# Side-chain choices in a nanobody against a DNA primase

This site on a DNA primase from an unclassified Acidobacteriota bacterium poses a mixed chemical problem. Its strands expose hydrophobic side chains beside charged ones, so a binder must cover greasy surface while finding partners for the polar groups it takes away from water. All structures and binding effects here, however plausible, are computed rather than measured.

Target: MAEKTLTELLEKLIDAGFSLRSLPAYPRHLATEKYNFVALLEWSKDNHWRQFSAAGLLIDGQIALLMARDGQSLFICKTKEIPADDAMMGQYHQFQHELENVLVAHSNPSAAMIG

Starting nanobody: DVQLVESGGGLVQPGGSLRLSCVASGFTVGDVDMGWVRQAPGKGLEWVSYITESGRTYYADSVEGRFAISRDNAKNTLYLQMNRLKPEDTAVYYCAKEYEEDLAAALEDPDIAGQGTQVTVSS

A model of the two together, with the target as the first chain:
Amino acid sequence: MAEKTLTELLEKLIDAGFSLRSLPAYPRHLATEKYNFVALLEWSKDNHWRQFSAAGLLIDGQIALLMARDGQSLFICKTKEIPADDAMMGQYHQFQHELENVLVAHSNPSAAMIG
Amino acid sequence: DVQLVESGGGLVQPGGSLRLSCVASGFTVGDVDMGWVRQAPGKGLEWVSYITESGRTYYADSVEGRFAISRDNAKNTLYLQMNRLKPEDTAVYYCAKEYEEDLAAALEDPDIAGQGTQVTVSS
């Protein structure tokens, strides 16, 4: 089941302009990347592929997570803290929107039909 | 022996408040970075809030202004005050030491994370 639908998911991700990555820091998960943002994927108990964790900015092979401090948005990981400007926030939200569309279409192919 | 025990979860109506507690043993809260991780039904893992050993705090964008992380070194306890709760805050909440990028590995290690406490926000 998971192996069969993985091929279909990979095709949809590539068609939507995502790259596929294997990140050494996250050996248990397939990663998908676009706009230098990345998300980890997992096979769910409900028998579909989904986002394992929040998407983040790819920095030196690690995923810097979007967080906030004193009303300022930042991408943070262990050694780095990068302020998120409006352009980065726009691309982050676009990444998440596009990925959700692919994952929804993969889980419900009829919803993607025109007509 | 390191141990983290979360409590304070429960059922609450939208707009309500809860305070989560995480009692630590085997190490000193305040000597390490700590935080709260949650997993909503059908969703992945998410860092909710984080406090560094120096006391700097961070929040997920979705909870900033509503949640407050704190600690009490005398009780060796980490807290998460959750205000103006929304249905999307429904999740199992875990207390964890040290910031970890691989959340699955962190939650499986009892030296890093506790067993979790359920928060349900529903009418």
């Amino acid at each position: 089941m998971a192996e069969k639908t993985l091929t279909e998911l990979l095709e949809k991700l590539i068609d939507a302009g995502f790259s596929l990555r294997s990140l050494p820091a996250y050996p248990r998960h397939l990663a998908t990347e676009k706009y230098n943002f990345v998300a980890l994927l997992e096979w769910s108990k409900d028998n579909h592929w989904r986002q394992f964790s929040a998407a983040g900015l790819l920095i030196d092979g690690q995923i810097a997570l979007l967080m906030a401090r004193d009303g300022q948005s930042l991408f943070i990981c262990k050694t780095k803290e990068i302020p998120a400007d409006d352009a980065m926030m726009g691309q982050y939200h676009q990444f998440q929107h596009e990925l959700e569309n692919v994952l929804v279409a993969h889980s419900n192919p009829s919803a993607a039909m025109i007509g | 022996d390191v141990q983290l025990v979360e409590s304070g979860g429960g059922l609450v109506q939208p707009g309500g408040s809860l305070r989560l507690s995480c009692v630590a043993s085997g190490f000193t809260v305040g000597d390490v970075d700590m935080g709260w991780v949650r997993q909503a039904p059908g969703k992945g893992l998410e860092w909710v809030s984080y406090i560094t050993e120096s006391g700097r705090t961070y929040y997920a964008d979705s909870v900033e202004g509503r949640f407050a992380i704190s600690r009490d070194n005398a009780k060796n306890t980490l807290y998460l005050q959750m205000n103006r709760l929304k249905p999307e805050d429904t999740a199992v909440y875990y207390c964890a030491k040290e910031y970890e990028e691989d959340l699955a590995a962190a939650l499986e290690d009892p030296d890093i994370a506790g067993q979790g406490t359920q928060v349900t926000v529903s009418s």

Numbering is sequential along each chain and follows no antibody scheme. Each mutant is made from the best design so far, the incumbent, and compared with it. Residues belong to the nanobody unless marked as the target's.

Mutant 1 pairs Tyr99Trp with Ala105Asp. Tyr99 rests on target Leu65, Cys77 and Lys78 and hydrogen-bonds to the backbone of target Ile76, while Ala105 grazes target Arg28. For predicted binding, the pair is essentially inconsequential. Trp99 retains only target Leu65 and Lys78, and Asp105 forms a salt bridge with target Arg28, so gain and loss may cancel.

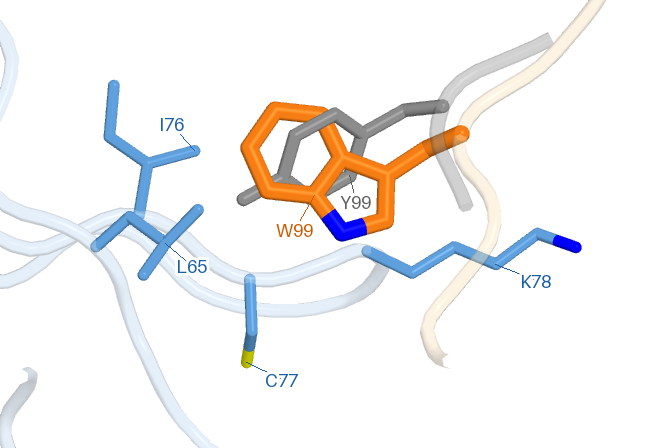
Tyr99Trp, with the old side chain gray, the new one orange, and target Leu65, Ile76, Cys77 and Lys78 blue. Throughout, dashed lines are the polar contacts of just the one model drawn; the text goes by what most predictions agree on, which may be fewer bonds.

Mutant 2 carries Glu100Phe, replacing an acid that just reaches target Lys78. The substitution yields a binder modelled as roughly equivalent to the incumbent. The ring settles on target Leu65 and Cys77, but this extra hydrophobic contact brings no evident benefit.

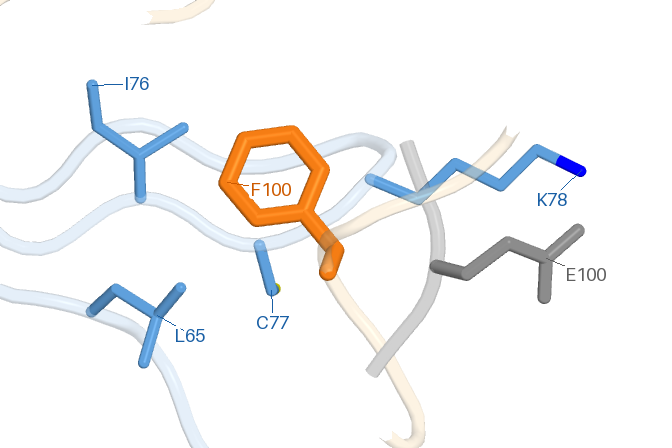
Glu100Phe beside target Leu65, Ile76, Cys77 and Lys78.

Mutant 3 combines Tyr58Pro and Tyr99Ala. Tyr58 lies against target Met67, Arg69, Leu74, Ile76 and Glu81, hydrogen-bonding to the last, while Tyr99 covers the patch around target Leu65. Consider this pair, which greatly worsens predicted binding. No reliable pose emerges. Losing two rings probably removes much packing, and proline may also distort the backbone.

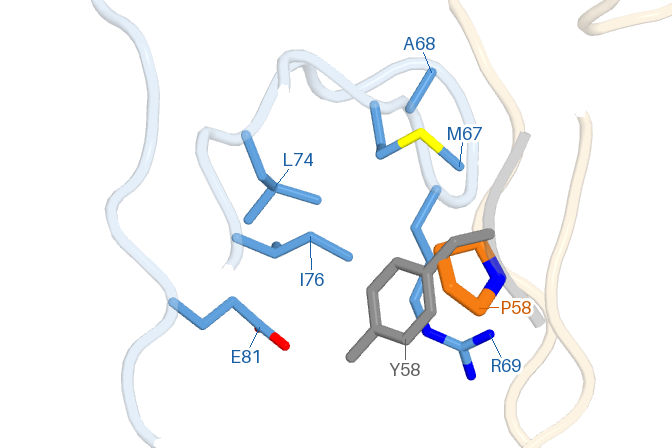
Tyr58Pro laid onto the earlier pose, near target Met67, Arg69, Leu74, Ile76 and Glu81.

Mutant 4 joins Tyr99Trp to Glu108Thr, changing the ring on target Leu65 and an acid paired with target Arg28. Against the incumbent, the prediction is about equivalent. Trp99 contacts target Leu65, Ile76, Cys77 and Lys78, while Thr108 has no lasting partner, suggesting that the salt bridge is dispensable here.

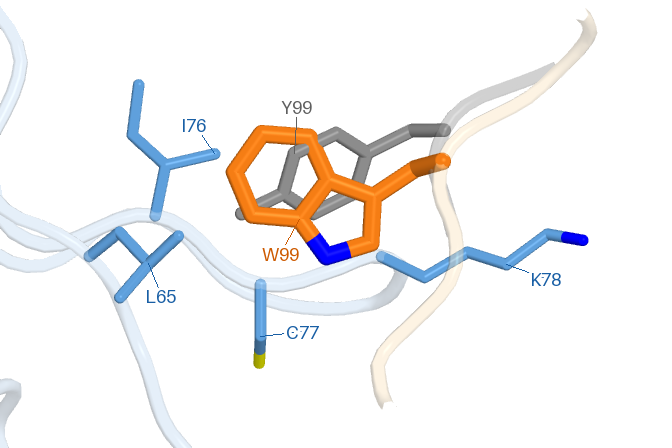
Tyr99Trp among target Leu65, Ile76, Cys77 and Lys78.

Mutant 5 introduces Arg56Trp and Tyr58Trp. Both old residues lean on target Arg69, despite Arg56's like charge, and both engage target Glu81, Arg56 through a salt bridge. The pair is worth a look because it impairs predicted binding. Its pose is uncertain, but two bulky indoles may fit poorly and sacrifice those polar bonds.

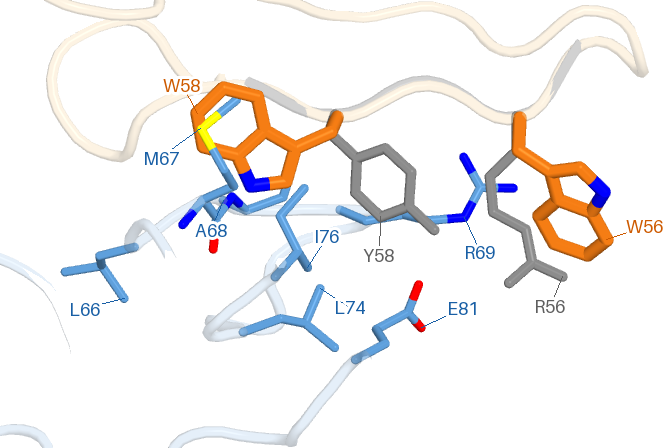
Arg56Trp and Tyr58Trp laid onto the earlier pose, near target Met67, Arg69, Ile76 and Glu81.

Mutant 6 carries Tyr58Lys and Glu101Val. Tyr58 covers the patch around target Leu74, and Glu101 rests against target Tyr26. For predicted binding, the combination is very harmful, and no dependable pose results. Lysine could pair with target Glu81 but probably cannot replace a flat ring's packing. Valine may also contribute to the loss.

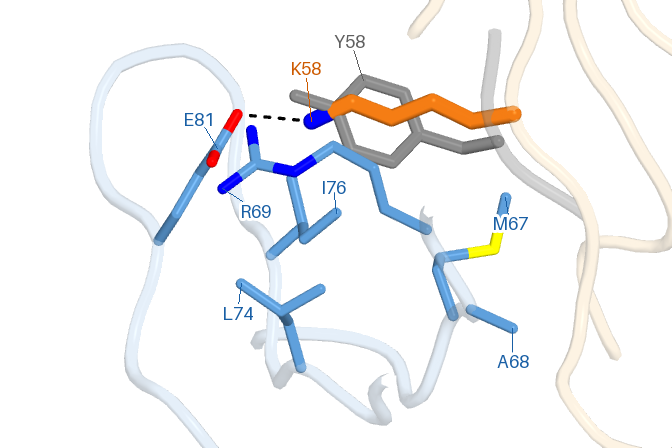
Tyr58Lys with target Met67, Arg69, Leu74, Ile76 and Glu81.

Mutant 7 makes Thr57Glu, where threonine brushes target Ala68 and Arg69. This yields a binder expected to match the incumbent. Glutamate touches the same residues just as lightly, apparently gaining little from the nearby positive charge.

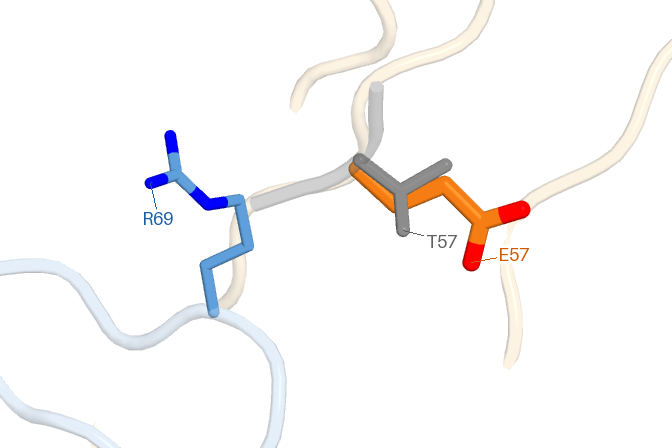
Thr57Glu beside target Arg69.

Mutant 8 combines Ala105Ser and Ala106Gly. Ala105 grazes target Arg28, and Ala106 has no consistent contact. Consider these substitutions, which improve predicted binding and give a new incumbent. Ser105 now rests on target Tyr26, while Gly106 remains unengaged. Glycine's flexibility may let the loop settle differently, but neither substitution can be credited alone.

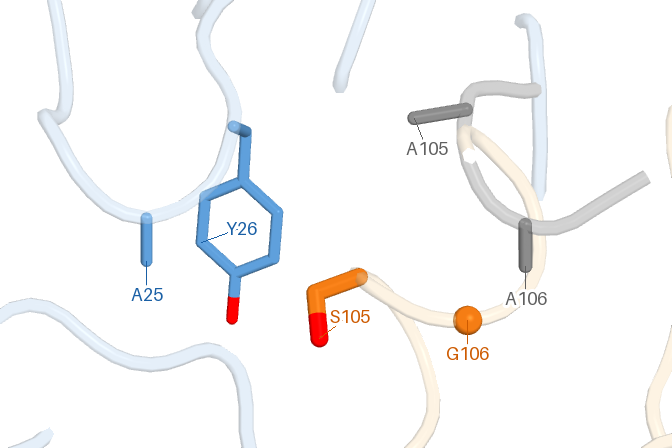
Ala105Ser and Ala106Gly near target Ala25 and Tyr26, with the old binder laid onto the new pose.

Mutant 9 pairs Tyr58Ser with Glu98Tyr. Tyr58 spans target Met67, Leu74 and Ile76, and Glu98 forms a salt bridge with target Lys78. Against the incumbent, modelled binding is far weaker. Without a trustworthy pose, we can only infer that serine is too small for the patch and that the charge pair is missed.

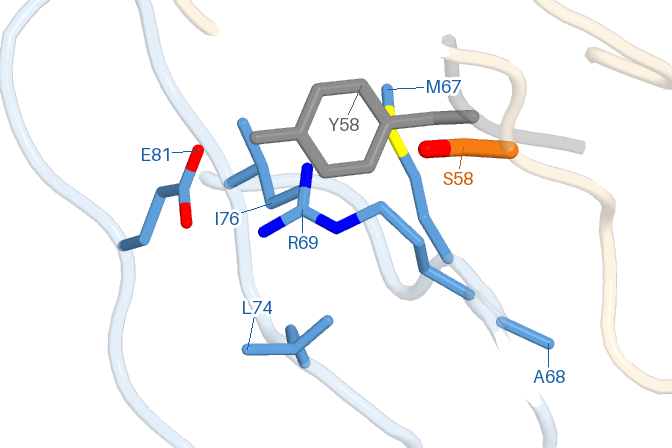
Tyr58Ser with target Met67, Arg69, Leu74, Ile76 and Glu81.

Mutant 10 makes Arg56His and Tyr58Asn, replacing two partners of target Arg69 and Glu81. It merits attention because it severely impairs predicted binding. Neither new residue holds a contact, and the pose shifts, breaking hydrogen bonds from Leu45 to the backbone of target Phe52 and from Glu64 to that of target Gly71. The original pair may therefore help position the whole nanobody.

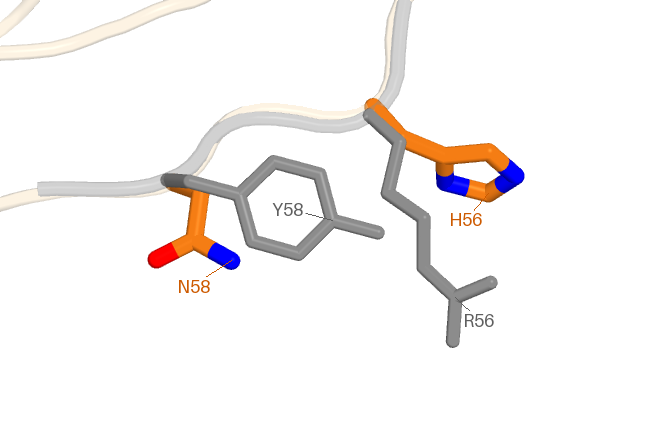
Arg56His and Tyr58Asn, with the old binder laid onto the new pose.

Mutant 11 carries Glu98Tyr and Glu108Ser. Glu98 pairs with target Lys78. In this incumbent, Glu108 lies against target Tyr26, Arg28 and His29, hydrogen-bonding to the arginine's backbone and to the histidine. For computed binding, the change is very harmful. Tyr98 finds no stable partner and Ser108 only skims target Phe52. A new salt bridge from Asp109 to target Arg28 apparently cannot make up the losses.

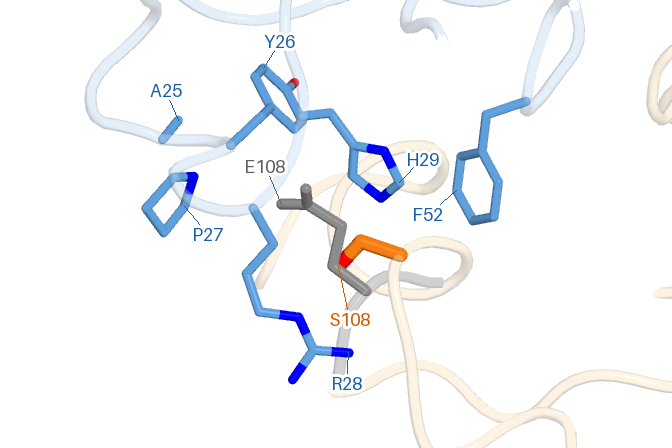
Glu108Ser near target Tyr26, Arg28, His29 and Phe52.

Mutant 12 combines Tyr50Phe and Arg56Tyr. Tyr50 lightly touches target Met67 and Ile76, while Arg56 bridges to target Glu81. Together the substitutions yield a binder predicted to be looser. Neither new ring keeps a contact, although Tyr58 gains a hydrogen bond to target Arg69. The missing salt bridge is a plausible cause.

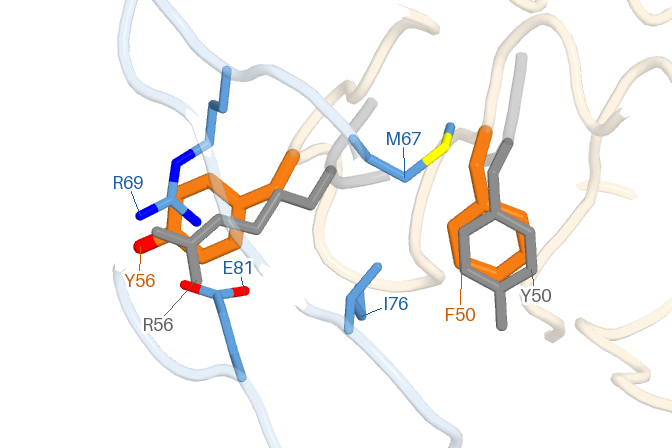
Tyr50Phe and Arg56Tyr with target Met67, Arg69, Ile76 and Glu81.

Mutant 13 introduces Asp102Thr and Ala104Leu. Asp102 touches and hydrogen-bonds to target Tyr26, and Ala104 sits against target Tyr26 and Ile63. Consider this mutant, which improves modelled binding and becomes the incumbent. Neither new residue touches the target consistently, so the contacts do not explain the gain.

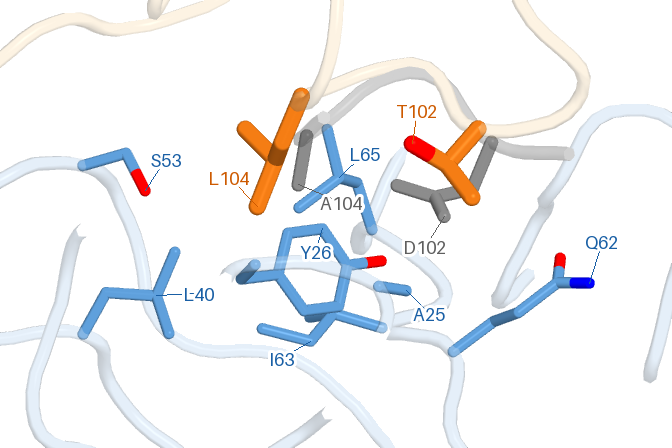
Asp102Thr and Ala104Leu near target Tyr26, Gln62, Ile63 and Leu65.

Mutant 14 makes Tyr59Phe, at a residue that shares a backbone-to-backbone hydrogen bond with target Ala68. Against the incumbent, predicted binding is about equivalent. That bond needs no side-chain hydroxyl and survives, which likely explains the tolerance. Tyr99 also gains contact with target Cys77, and Glu100 with target Lys78.

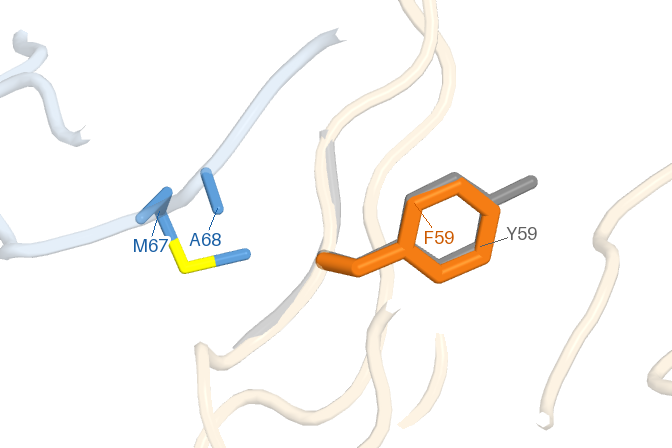
Tyr59Phe beside target Met67 and Ala68.

Mutant 15 pairs Glu100His with Thr102Val. Glu100 just reaches target Lys78, and Thr102 has no regular partner. The pair is worth a look because it hardly moves predicted binding. Yet His100 meets target Tyr26 and Gln62, Val102 grazes target Phe52, Leu103 meets target Ile63, and Tyr99 hydrogen-bonds to the backbone of target Ile76. Added contacts alone seem a poor guide in this loop.

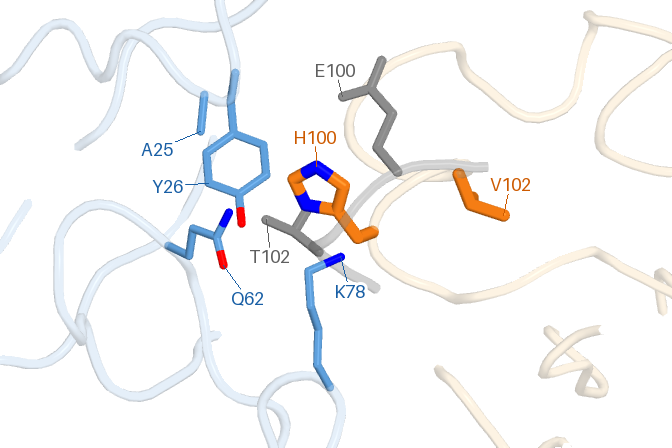
Glu100His and Thr102Val near target Tyr26, Gln62 and Lys78, with the old binder laid onto the new pose.

Mutant 16 carries Arg56Tyr and Glu108Met. Arg56 engages target Arg69 and Glu81, whereas Glu108 by now has no persistent contact. For expected binding, the pair is very harmful. Neither replacement engages the target, so suspicion again falls on the lost salt bridge, though methionine could affect its loop indirectly.

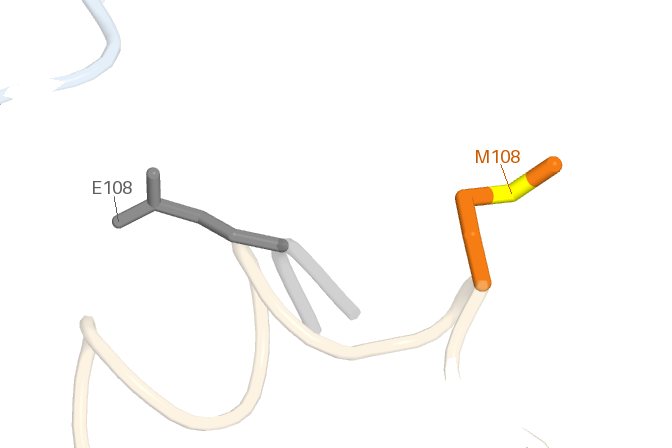
Glu108Met, with the old binder laid onto the new pose.

Mutant 17 makes Leu104Ala, restoring alanine where leucine has no stable contact. This yields a binder predicted to be tighter, and it is kept. Ala104 brushes target Ala25, Tyr26 and Arg28. Tyr50 now rests on target Ile76, while Tyr99 hydrogen-bonds to that residue's backbone and contacts target Cys77. The smaller side chain may let the loop seat better, which suggests that Asp102Thr drives the gain in mutant 13.

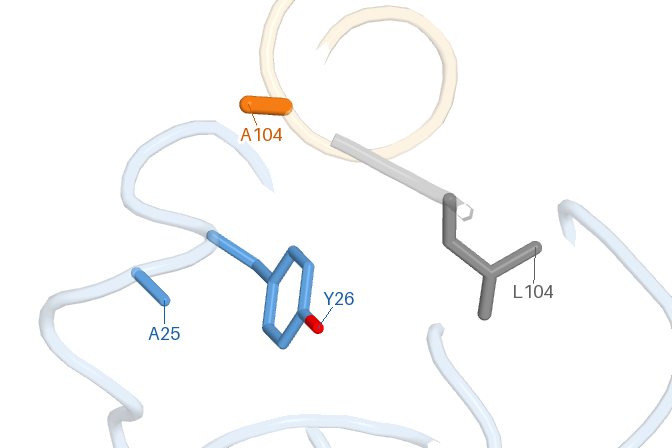
Leu104Ala near target Ala25 and Tyr26, with the old binder laid onto the new pose.

Mutant 17 is the best design overall, differing from the start by Asp102Thr, Ala105Ser and Ala106Gly. It is predicted to bind far better than the start, with moderate confidence in the modelled interface.

Final nanobody: DVQLVESGGGLVQPGGSLRLSCVASGFTVGDVDMGWVRQAPGKGLEWVSYITESGRTYYADSVEGRFAISRDNAKNTLYLQMNRLKPEDTAVYYCAKEYEETLASGLEDPDIAGQGTQVTVSS

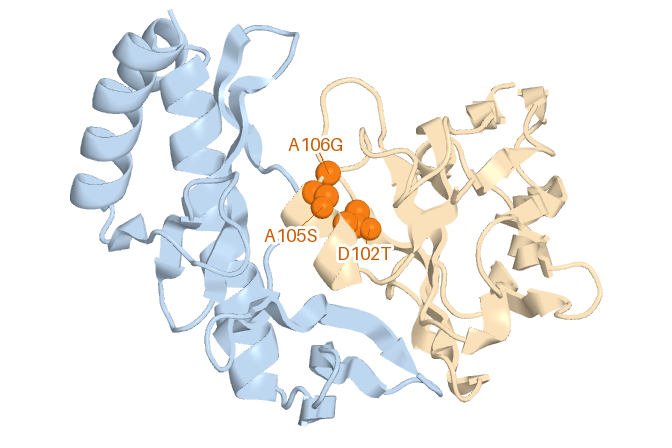
The final complex, with the target pale blue, the binder pale orange and side chains that differ from the start as orange spheres.

For this target, the predictions favor Tyr58 across target Met67, Leu74 and Ile76, with its hydroxyl reaching target Glu81. They also favor complementary charges, Arg56 for target Glu81 and Glu98 for target Lys78, and an aromatic ring at position 99 over target Leu65, where tryptophan appears tolerated. Trp47 adds packing, Glu64 bonds to the target's backbone, and the backbones of Gly42, Leu45, Thr57 and Tyr59 supply further hydrogen bonds. In the loop near target Tyr26, they favor Thr102, a small Ala104, and Ser105 together with Gly106.

The predictions argue against leucine at position 104 and against replacing Arg56, Tyr58 or Glu98, although those three are only ever changed alongside another residue. Extra packing from position 100 offers no clear predicted benefit.